Target, a DUF1801 domain-containing protein from Actinomycetes: MTADPQTVEGYFAALPEATRTALQEVRSTLHDAIPGAQEKISYGIPTLTLRGRNVVSFAGWAKHLSIYPIPAAPEGSELAQRLEAHRSGRGTLKFPLSEPVPLDLVRAVGVLFADQAAGTDPLS

Starting binder, a nanobody (VHH) of 113 residues: DVQLQASGGGSVQAGGSLRLSCVASQNILSFSYMGWYRQVPGSQRERVALIVDSITILAGSVEGRFTISRDNAKNSIYLQMNNLKPEDSAVYYCRAARGEYYWGQGTQVTVSS

The two are predicted to dock like this:
Amino acid sequence: MTADPQTVEGYFAALPEATRTALQEVRSTLHDAIPGAQEKISYGIPTLTLRGRNVVSFAGWAKHLSIYPIPAAPEGSELAQRLEAHRSGRGTLKFPLSEPVPLDLVRAVGVLFADQAAGTDPLS
Amino acid sequence: DVQLQASGGGSVQAGGSLRLSCVASQNILSFSYMGWYRQVPGSQRERVALIVDSITILAGSVEGRFTISRDNAKNSIYLQMNNLKPEDSAVYYCRAARGEYYWGQGTQVTVSS
Repeated sequence: MTADPQTVEGYFAALPEATRTALQEVRSTLHDAIPGAQEKISYGIPTLTLRGRNVVSFAGWAKHLSIYPIPAAPEGSELAQRLEAHRSGRGTLKFPLSEPVPLDLVRAVGVLFADQAAGTDPLS
Repeated sequence: DVQLQASGGGSVQAGGSLRLSCVASQNILSFSYMGWYRQVPGSQRERVALIVDSITILAGSVEGRFTISRDNAKNSIYLQMNNLKPEDSAVYYCRAARGEYYWGQGTQVTVSS
């Protein structure tokens, strides 16, 4: 029995090997897409923040990964259609581990969140 | 050291077209993404268009009129601006992202009615 992890590294250490490897790719991709992002655990899962505000959370499970929330994409766009194909419930993007994680889509998700965060504060 | 050189701005009449170019000093495949932002004095810079791998993201106000593209061999991105309107007048900036943001110098676009 492990204590509830309070660090992102502790969270990753507790994951199954395949999940950990795939989620590390998502983690790296989101950091690349969100310059200046910091990490913390929020509500038990890894969360990227900008200037102290939560931007995007991501989690690993036995057979899939998830990203929260779903970002707003231009209505009617191919990006919006791709995001809808991964929707699980109201605010979750789900990526089955039985398929390669679409890291191009993950990067676009990070970009959308970075722009949303910039819209509330000046770009530096 | 990352340098971005934006060009192609100018004055045009409403309904006209312009093409902006941005040349990077480093291989653009090394960037997570690149794009165009614009700014009117007294306002924040706003996103116009981003290119993220094969995915493009356009602001709603320019959808159907502007196109972003990339030429890896020329180490450049472009913004094709068609059917220009006076409200498109701004300084346009090229930006690249890789762990941090890198900004080019602006190029002025002025659209007269």

The site is largely helical, taking in target residues H31 to A33, L79, R82 and the stretch from D104 to A118, with loops at its edges. It combines nonpolar side chains, such as L79, A108, V111 and L112, with charged ones, such as D32, D104, R107 and D115. Residues are numbered sequentially along each chain, not by an antibody scheme. All structures and binding outcomes described here are computed, and none has been measured.

In the starting model, the binder's CDR1 residues S32 and Y33 hydrogen-bond to the backbone of target D32 and A33. In CDR2, V52, I55 and I57 cover nonpolar surface, while D53 pairs with target R107. Framework Y37 and R47 converge with CDR3 R95 on target D115, and binder Y101 rests against target P35. Each step mutates the incumbent, the best design so far, and is compared with it. Mutations always refer to the binder.

The first step, Y33F, leaves predicted binding essentially unchanged. The tyrosine donates a hydrogen bond to the backbone of target A33 and lies against that residue and V111. Phenylalanine, lacking the hydroxyl, keeps only the V111 contact. The hydrogen bond therefore seems to contribute little on balance, and the starting design remains the incumbent.

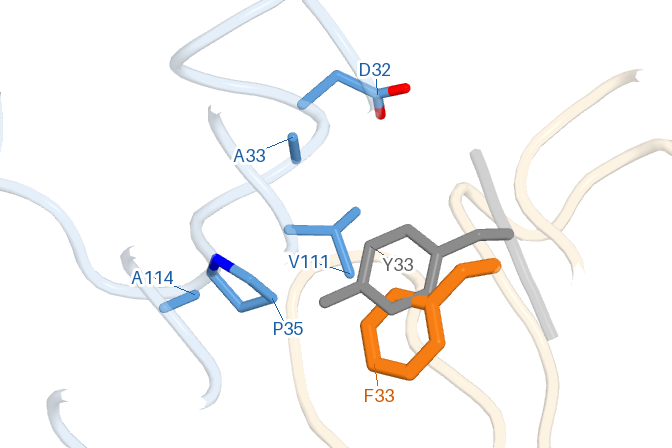
Y33F beside target D32, A33, P35, V111 and A114, with the old side chain in gray, the new one in orange and target residues in blue. Dashes in these pictures mark polar contacts in a single prediction; the description keeps to bonds found in a majority of the models.

With I55T, predicted binding is weaker. This CDR2 isoleucine fits against target L79, D104 and A108, whereas threonine gives up those contacts and only grazes R82. Both side chains are branched, but threonine is smaller and polar, so the likely cost is lost nonpolar coverage. I55 is kept.

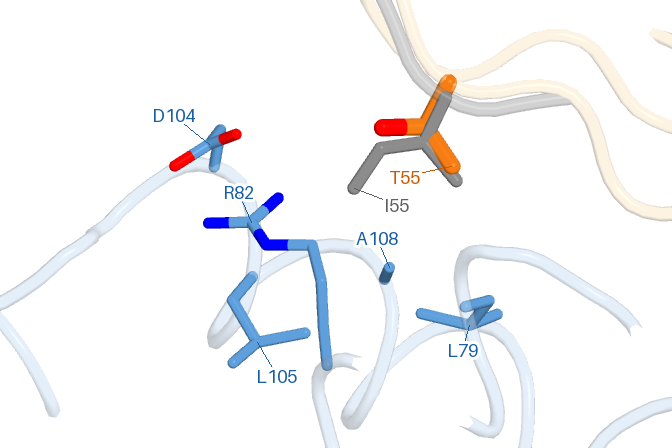
I55T among target L79, R82, D104, L105 and A108.

The combination Y33T/L50R/D53Y ranks lower and is set aside. T33 keeps target V111 but loses target A33. In CDR2, R50 replaces a leucine's faint contacts with a salt bridge to target D115, while Y53 stays against D104 and forfeits the salt bridge to R107. The pose shifts, and binder S32 settles against R107. No single mutation can be blamed, but another positive charge at D115 is evidently not enough to carry this set.

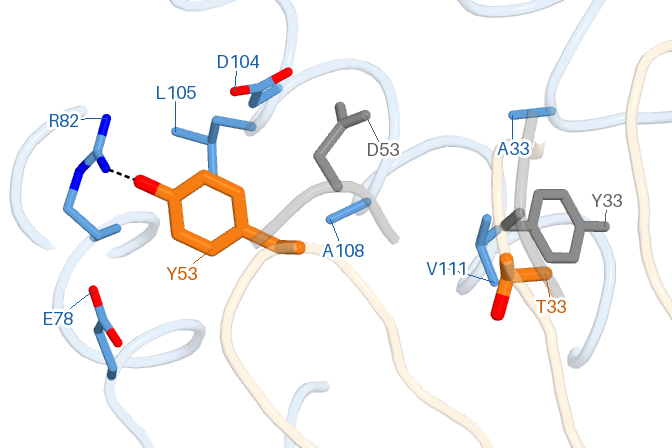
Y33T and D53Y with surrounding target residues, including A33, R82, D104, A108 and V111.

Predicted affinity decreases sharply with V52L/R95Y/Y101F, which is not retained. The model cannot place this variant reliably, so only the old contacts can be discussed: V52 against target R107 and V111, R95 paired with D115, and Y101 against P35. Removing the arginine's charge is a plausible cause, although a longer side chain at 52 or the missing hydroxyl at 101 could also contribute.

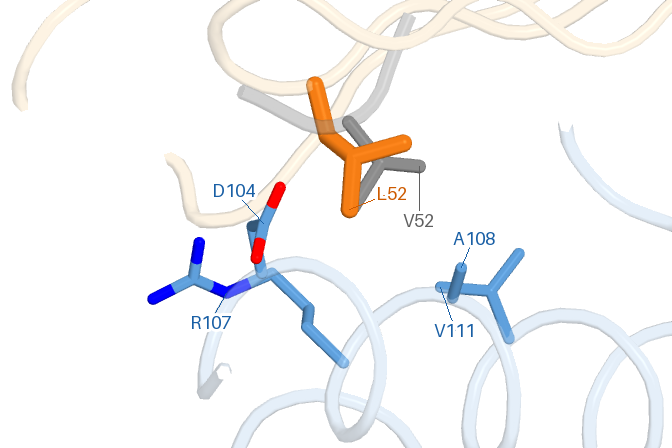
V52L near target D104, R107, A108 and V111.

T56K makes no appreciable difference to predicted binding. Although position 56 lies between two interface isoleucines in CDR2, neither threonine nor lysine makes a persistent contact with the target, which probably explains the tolerance. A new contact between framework R45 and target L123 brings no evident benefit, and the incumbent stands.

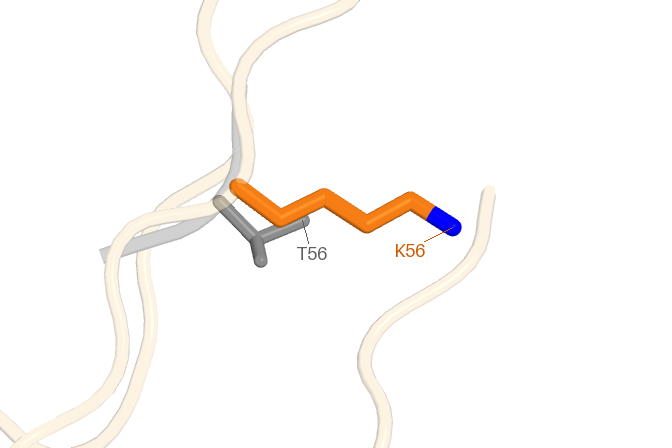
T56K, with no target residue near enough to be drawn.

For V52Q/E100F, predicted binding is much weaker. Q52 still lies against target R107 and V111, and in CDR3, F100 reaches target S124 where the glutamate only brushed P35. The pose shifts, bringing binder S32 against P35 and binder Y33 and L50 against D115. In exchange, CDR1 loses its hydrogen bonds to the backbone of target D32 and A33. The new contacts apparently fail to compensate for the rearrangement, and neither mutation is kept.

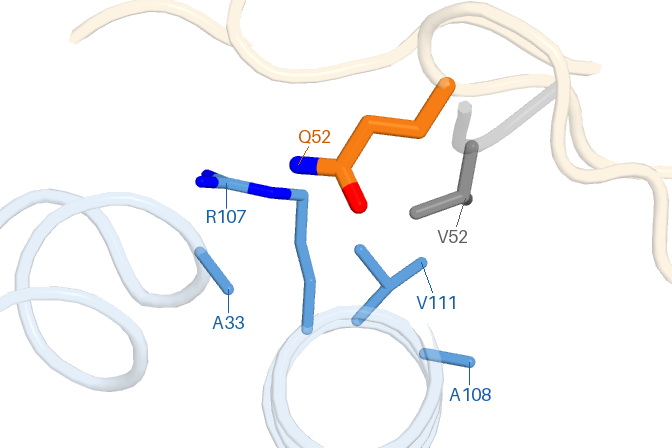
V52Q beside target A33, R107, A108 and V111.

Y33F/L50G/L58T is expected to hurt binding and is discarded. F33 again keeps only target V111. G50 loses the leucine's light contacts with V111 and D115, and T58 skims target P74 much as L58 does. Because Y33F alone is neutral, suspicion falls on the CDR2 mutations or on the combination. Glycine could leave a gap and loosen the backbone, but this step does not isolate that effect.

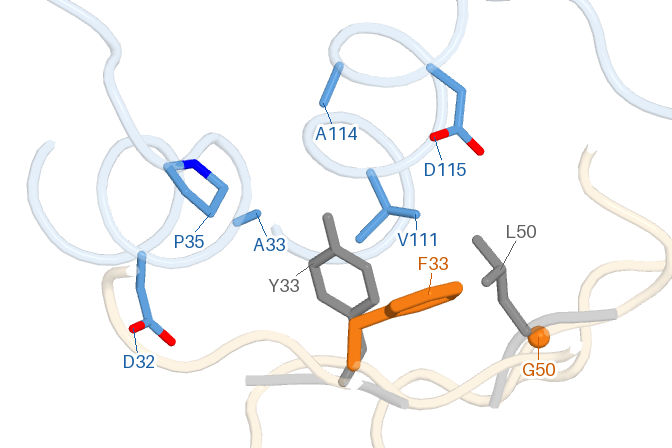
Y33F and L50G near target D32, A33, P35, V111, A114 and D115.

The pair Y33I/I57V ranks far lower, and the incumbent is unchanged. No dependable pose emerges. Isoleucine at 33 cannot make the tyrosine's hydrogen bond, and valine shortens the side chain that spans target L79 and L112. Both new residues are hydrophobic, so shape and reach may matter as much as nonpolar character, though the two effects cannot be separated.

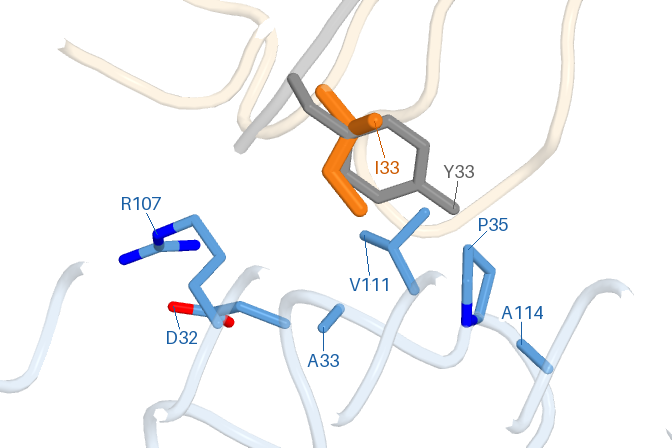
Y33I with target D32, A33, P35, R107, V111 and A114.

On its own, V52Q leaves predicted affinity about where it was. Glutamine preserves the valine's contacts with target R107 and V111, reaches target A33, and hydrogen-bonds to R107 and the backbone of D32. As the pose shifts, binder Y33 trades target A33 for hydrogen bonds with D115, and target P35 loses binder Y101 but gains S32. Gains and losses seem to cancel, so V52 stays. The large drop with V52Q/E100F thus points to E100F or to the pairing.

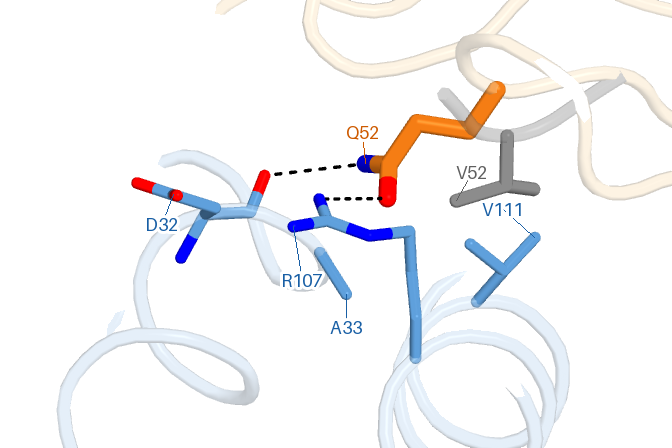
V52Q near target D32, A33, R107 and V111, with the old binder laid onto the new pose.

When D53Y is made alone, predicted binding is reduced. Tyrosine remains against target D104 but cannot reproduce the aspartate's salt bridge with R107. The lost charge pair, the added bulk or both may be responsible, and the result suggests that this mutation contributed to the decline with Y33T/L50R/D53Y. D53 is retained.

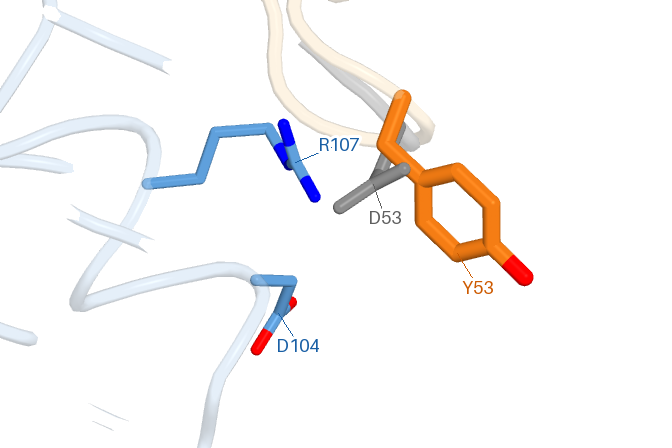
D53Y next to target D104 and R107.

S30T ranks level with the incumbent and is not adopted. Neither serine nor threonine at this CDR1 position engages the target consistently, so the extra methyl group appears to have nothing to bury against.

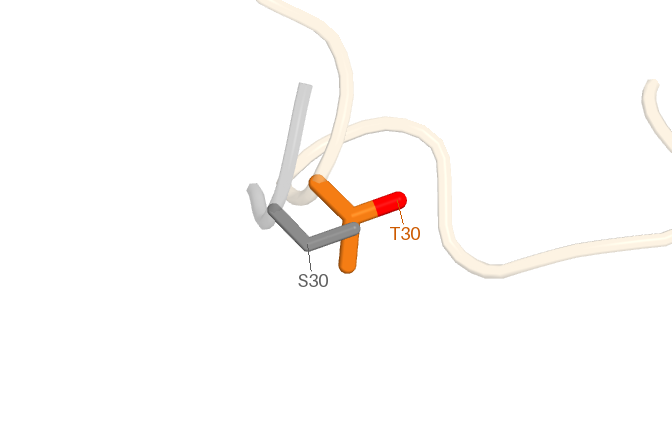
S30T, with no target residue within drawing range.

Predicted binding is stronger with Y33A. Alanine abandons the tyrosine's contacts with target A33 and only just reaches V111, and binder V52 also loses V111. The gains come in the framework, where Y37 now lies against target T120, and R47 forms a backbone-to-backbone hydrogen bond with T120 and a salt bridge with D121. Removing the ring may let the nanobody settle closer to this loop. That would fit the neutral result for phenylalanine, which keeps the bulk; threonine and isoleucine are seen only alongside other mutations. The Y33A variant becomes the incumbent.

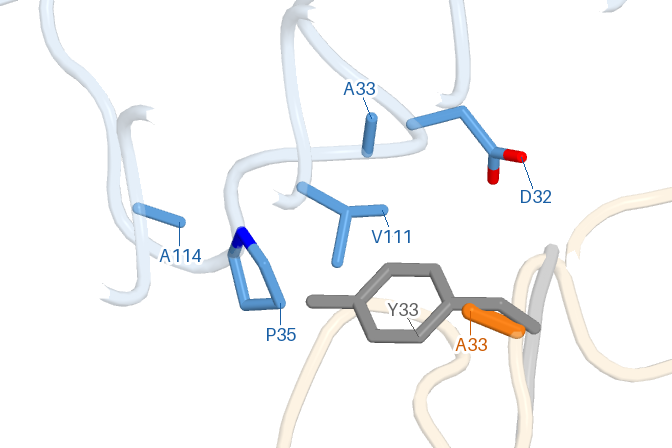
Y33A beside target D32, A33, P35, V111 and A114.

On this background, D53Y/E100I decreases predicted affinity. Y53 now lies against both target D104 and R107 and hydrogen-bonds to the arginine, but the salt bridge is gone and neighboring binder V52 loses target A108. I100, like the glutamate, makes only glancing contact with P35. The outcome agrees with D53Y alone, although E100I may share the cost, and both are dropped.

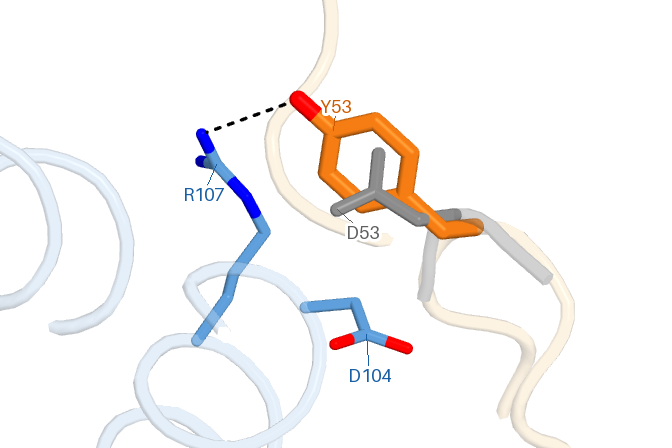
D53Y with target D104 and R107.

S32N/S54W ranks well below the incumbent and is rejected. Locally the changes look productive. N32 keeps the serine's contacts with target D32 and hydrogen-bonds to R107, while W54 lies against R82 and D104 and hydrogen-bonds to the latter, which S54 hardly reaches. However, binder Y37 and R47 lose the contacts with target T120 and D121 that arrived with Y33A. Larger side chains at one end of the interface may be levering the other end away.

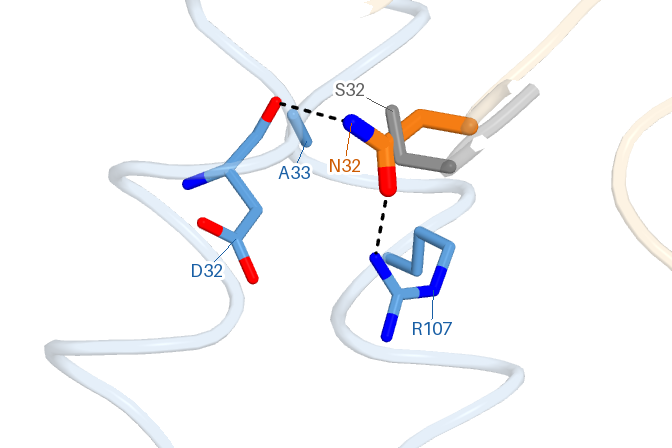
S32N near target D32, A33 and R107.

With S32R/A33F/V52D, predicted binding is greatly reduced, and the incumbent stays. The variant has no reliable pose, so any explanation is tentative. R32 introduces a long cation where serine lies against target R107, F33 restores the ring whose removal was favorable, and D52 puts a charge where valine meets R107 and the nonpolar A108. Any of these could disturb the fit.

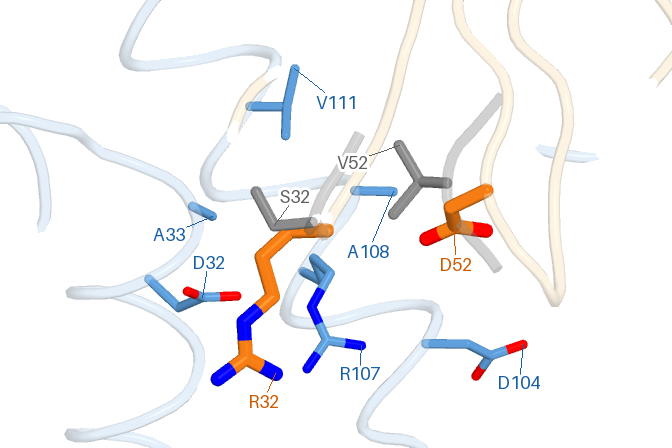
S32R and V52D laid onto the incumbent's pose, near target D32, A33, D104, R107, A108 and V111.

Predicted affinity increases with T56K/A97V/R98K. In CDR3, valine fills out against target A33 and P35, where alanine only skims P35, and K98 comes lightly into contact with target D32, where arginine has no stable partner. K56 remains free of the target. Binder S32 lets go of D32 and I55 loses A108, but the balance is favorable. Since T56K was neutral earlier, the CDR3 pair is the likelier source, perhaps through the valine's added nonpolar contact. All three mutations pass into the new incumbent.

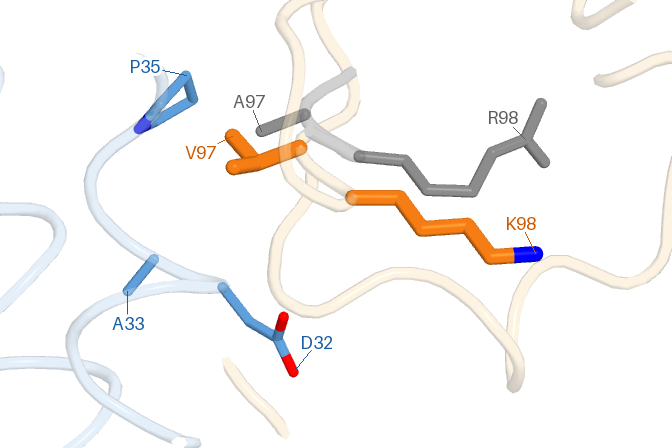
A97V and R98K beside target D32, A33 and P35.

S54N leaves predicted binding effectively unchanged. The CDR2 serine makes only marginal contact with target D104, and asparagine makes no lasting contact at all. With little to lose and nothing gained, the incumbent keeps S54.

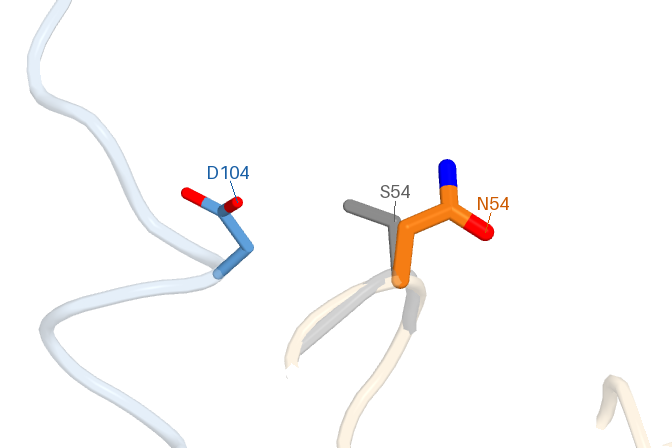
S54N near target D104.

The CDR1 pair F31M/S32A improves predicted binding. M31 brushes target R107, where phenylalanine has no regular contact, and binder A32 gives up the serine's contact with that arginine. Binder D53 also loses its salt bridge to R107 and its snug fit against D104, remaining near the like charge of D104. These contacts do not explain the gain, and neither mutation can be credited alone. The D53 salt bridge is apparently dispensable here, so the trouble with D53Y may owe something to bulk. This variant becomes the incumbent.

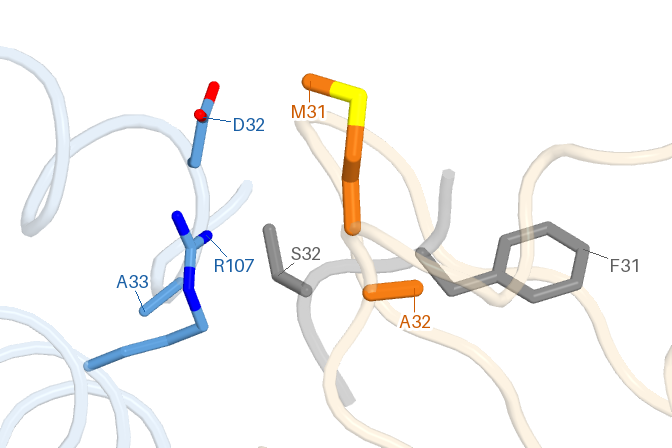
F31M and S32A with target D32, A33 and R107.

L50Y is expected to hurt binding substantially and is not kept. Tyrosine lies against target V111 just as leucine does, and contacts return between binder A32 and target R107, binder A33 and V111, and binder D53 and D104. Framework R47, however, loses its backbone hydrogen bond to T120 and its hold on D121, including the salt bridge. As with S32N/S54W, added bulk seems to pull the framework off the target loop.

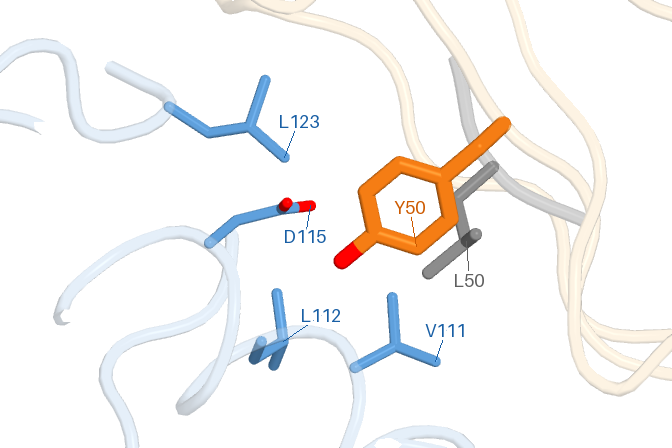
L50Y among target V111, L112, D115 and L123.

The best design overall carries F31M/S32A/Y33A/T56K/A97V/R98K. It ranks far above the starting design, and its interface is modelled with confidence.

Final sequence: DVQLQASGGGSVQAGGSLRLSCVASQNILSMAAMGWYRQVPGSQRERVALIVDSIKILAGSVEGRFTISRDNAKNSIYLQMNNLKPEDSAVYYCRAVKGEYYWGQGTQVTVSS

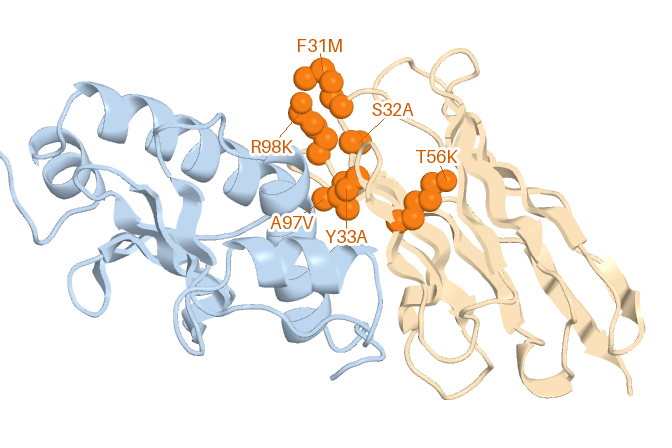
The final complex, with the target in pale blue, the binder in pale orange and the side chains that differ from the start as orange spheres.

Against this target, the predictions favor an interface carried by the framework, CDR2 and CDR3. Target D115 is met by a hydrogen-bonding tyrosine at binder position 37 and arginines at 47 and 95. R47 also holds the loop from T120 to P122, and both variants recorded as losing its T120 and D121 contacts fare much worse. The nonpolar surface suits medium-sized aliphatic side chains: L50 on target V111, V52 on A108 and its charged neighbors, I55 on D104, L105 and A108, and I57 on P74, L79 and L112. In CDR3, V97 covers target A33 and P35, Y101 adds to the P35 contact, and in the final model K98 pairs with target D32 while G99 bonds to its backbone.

The predictions also favor alanine over an aromatic ring at binder position 33, and they tolerate the substitutions tried at 30 and 56 and asparagine at 54. They argue against tyrosine at 50 or 53 and a smaller, polar residue at 55, and, less directly, against enlarging 32 and 54 together. Extra local contacts are not expected to help when they come at the expense of the framework's hold on the target loop.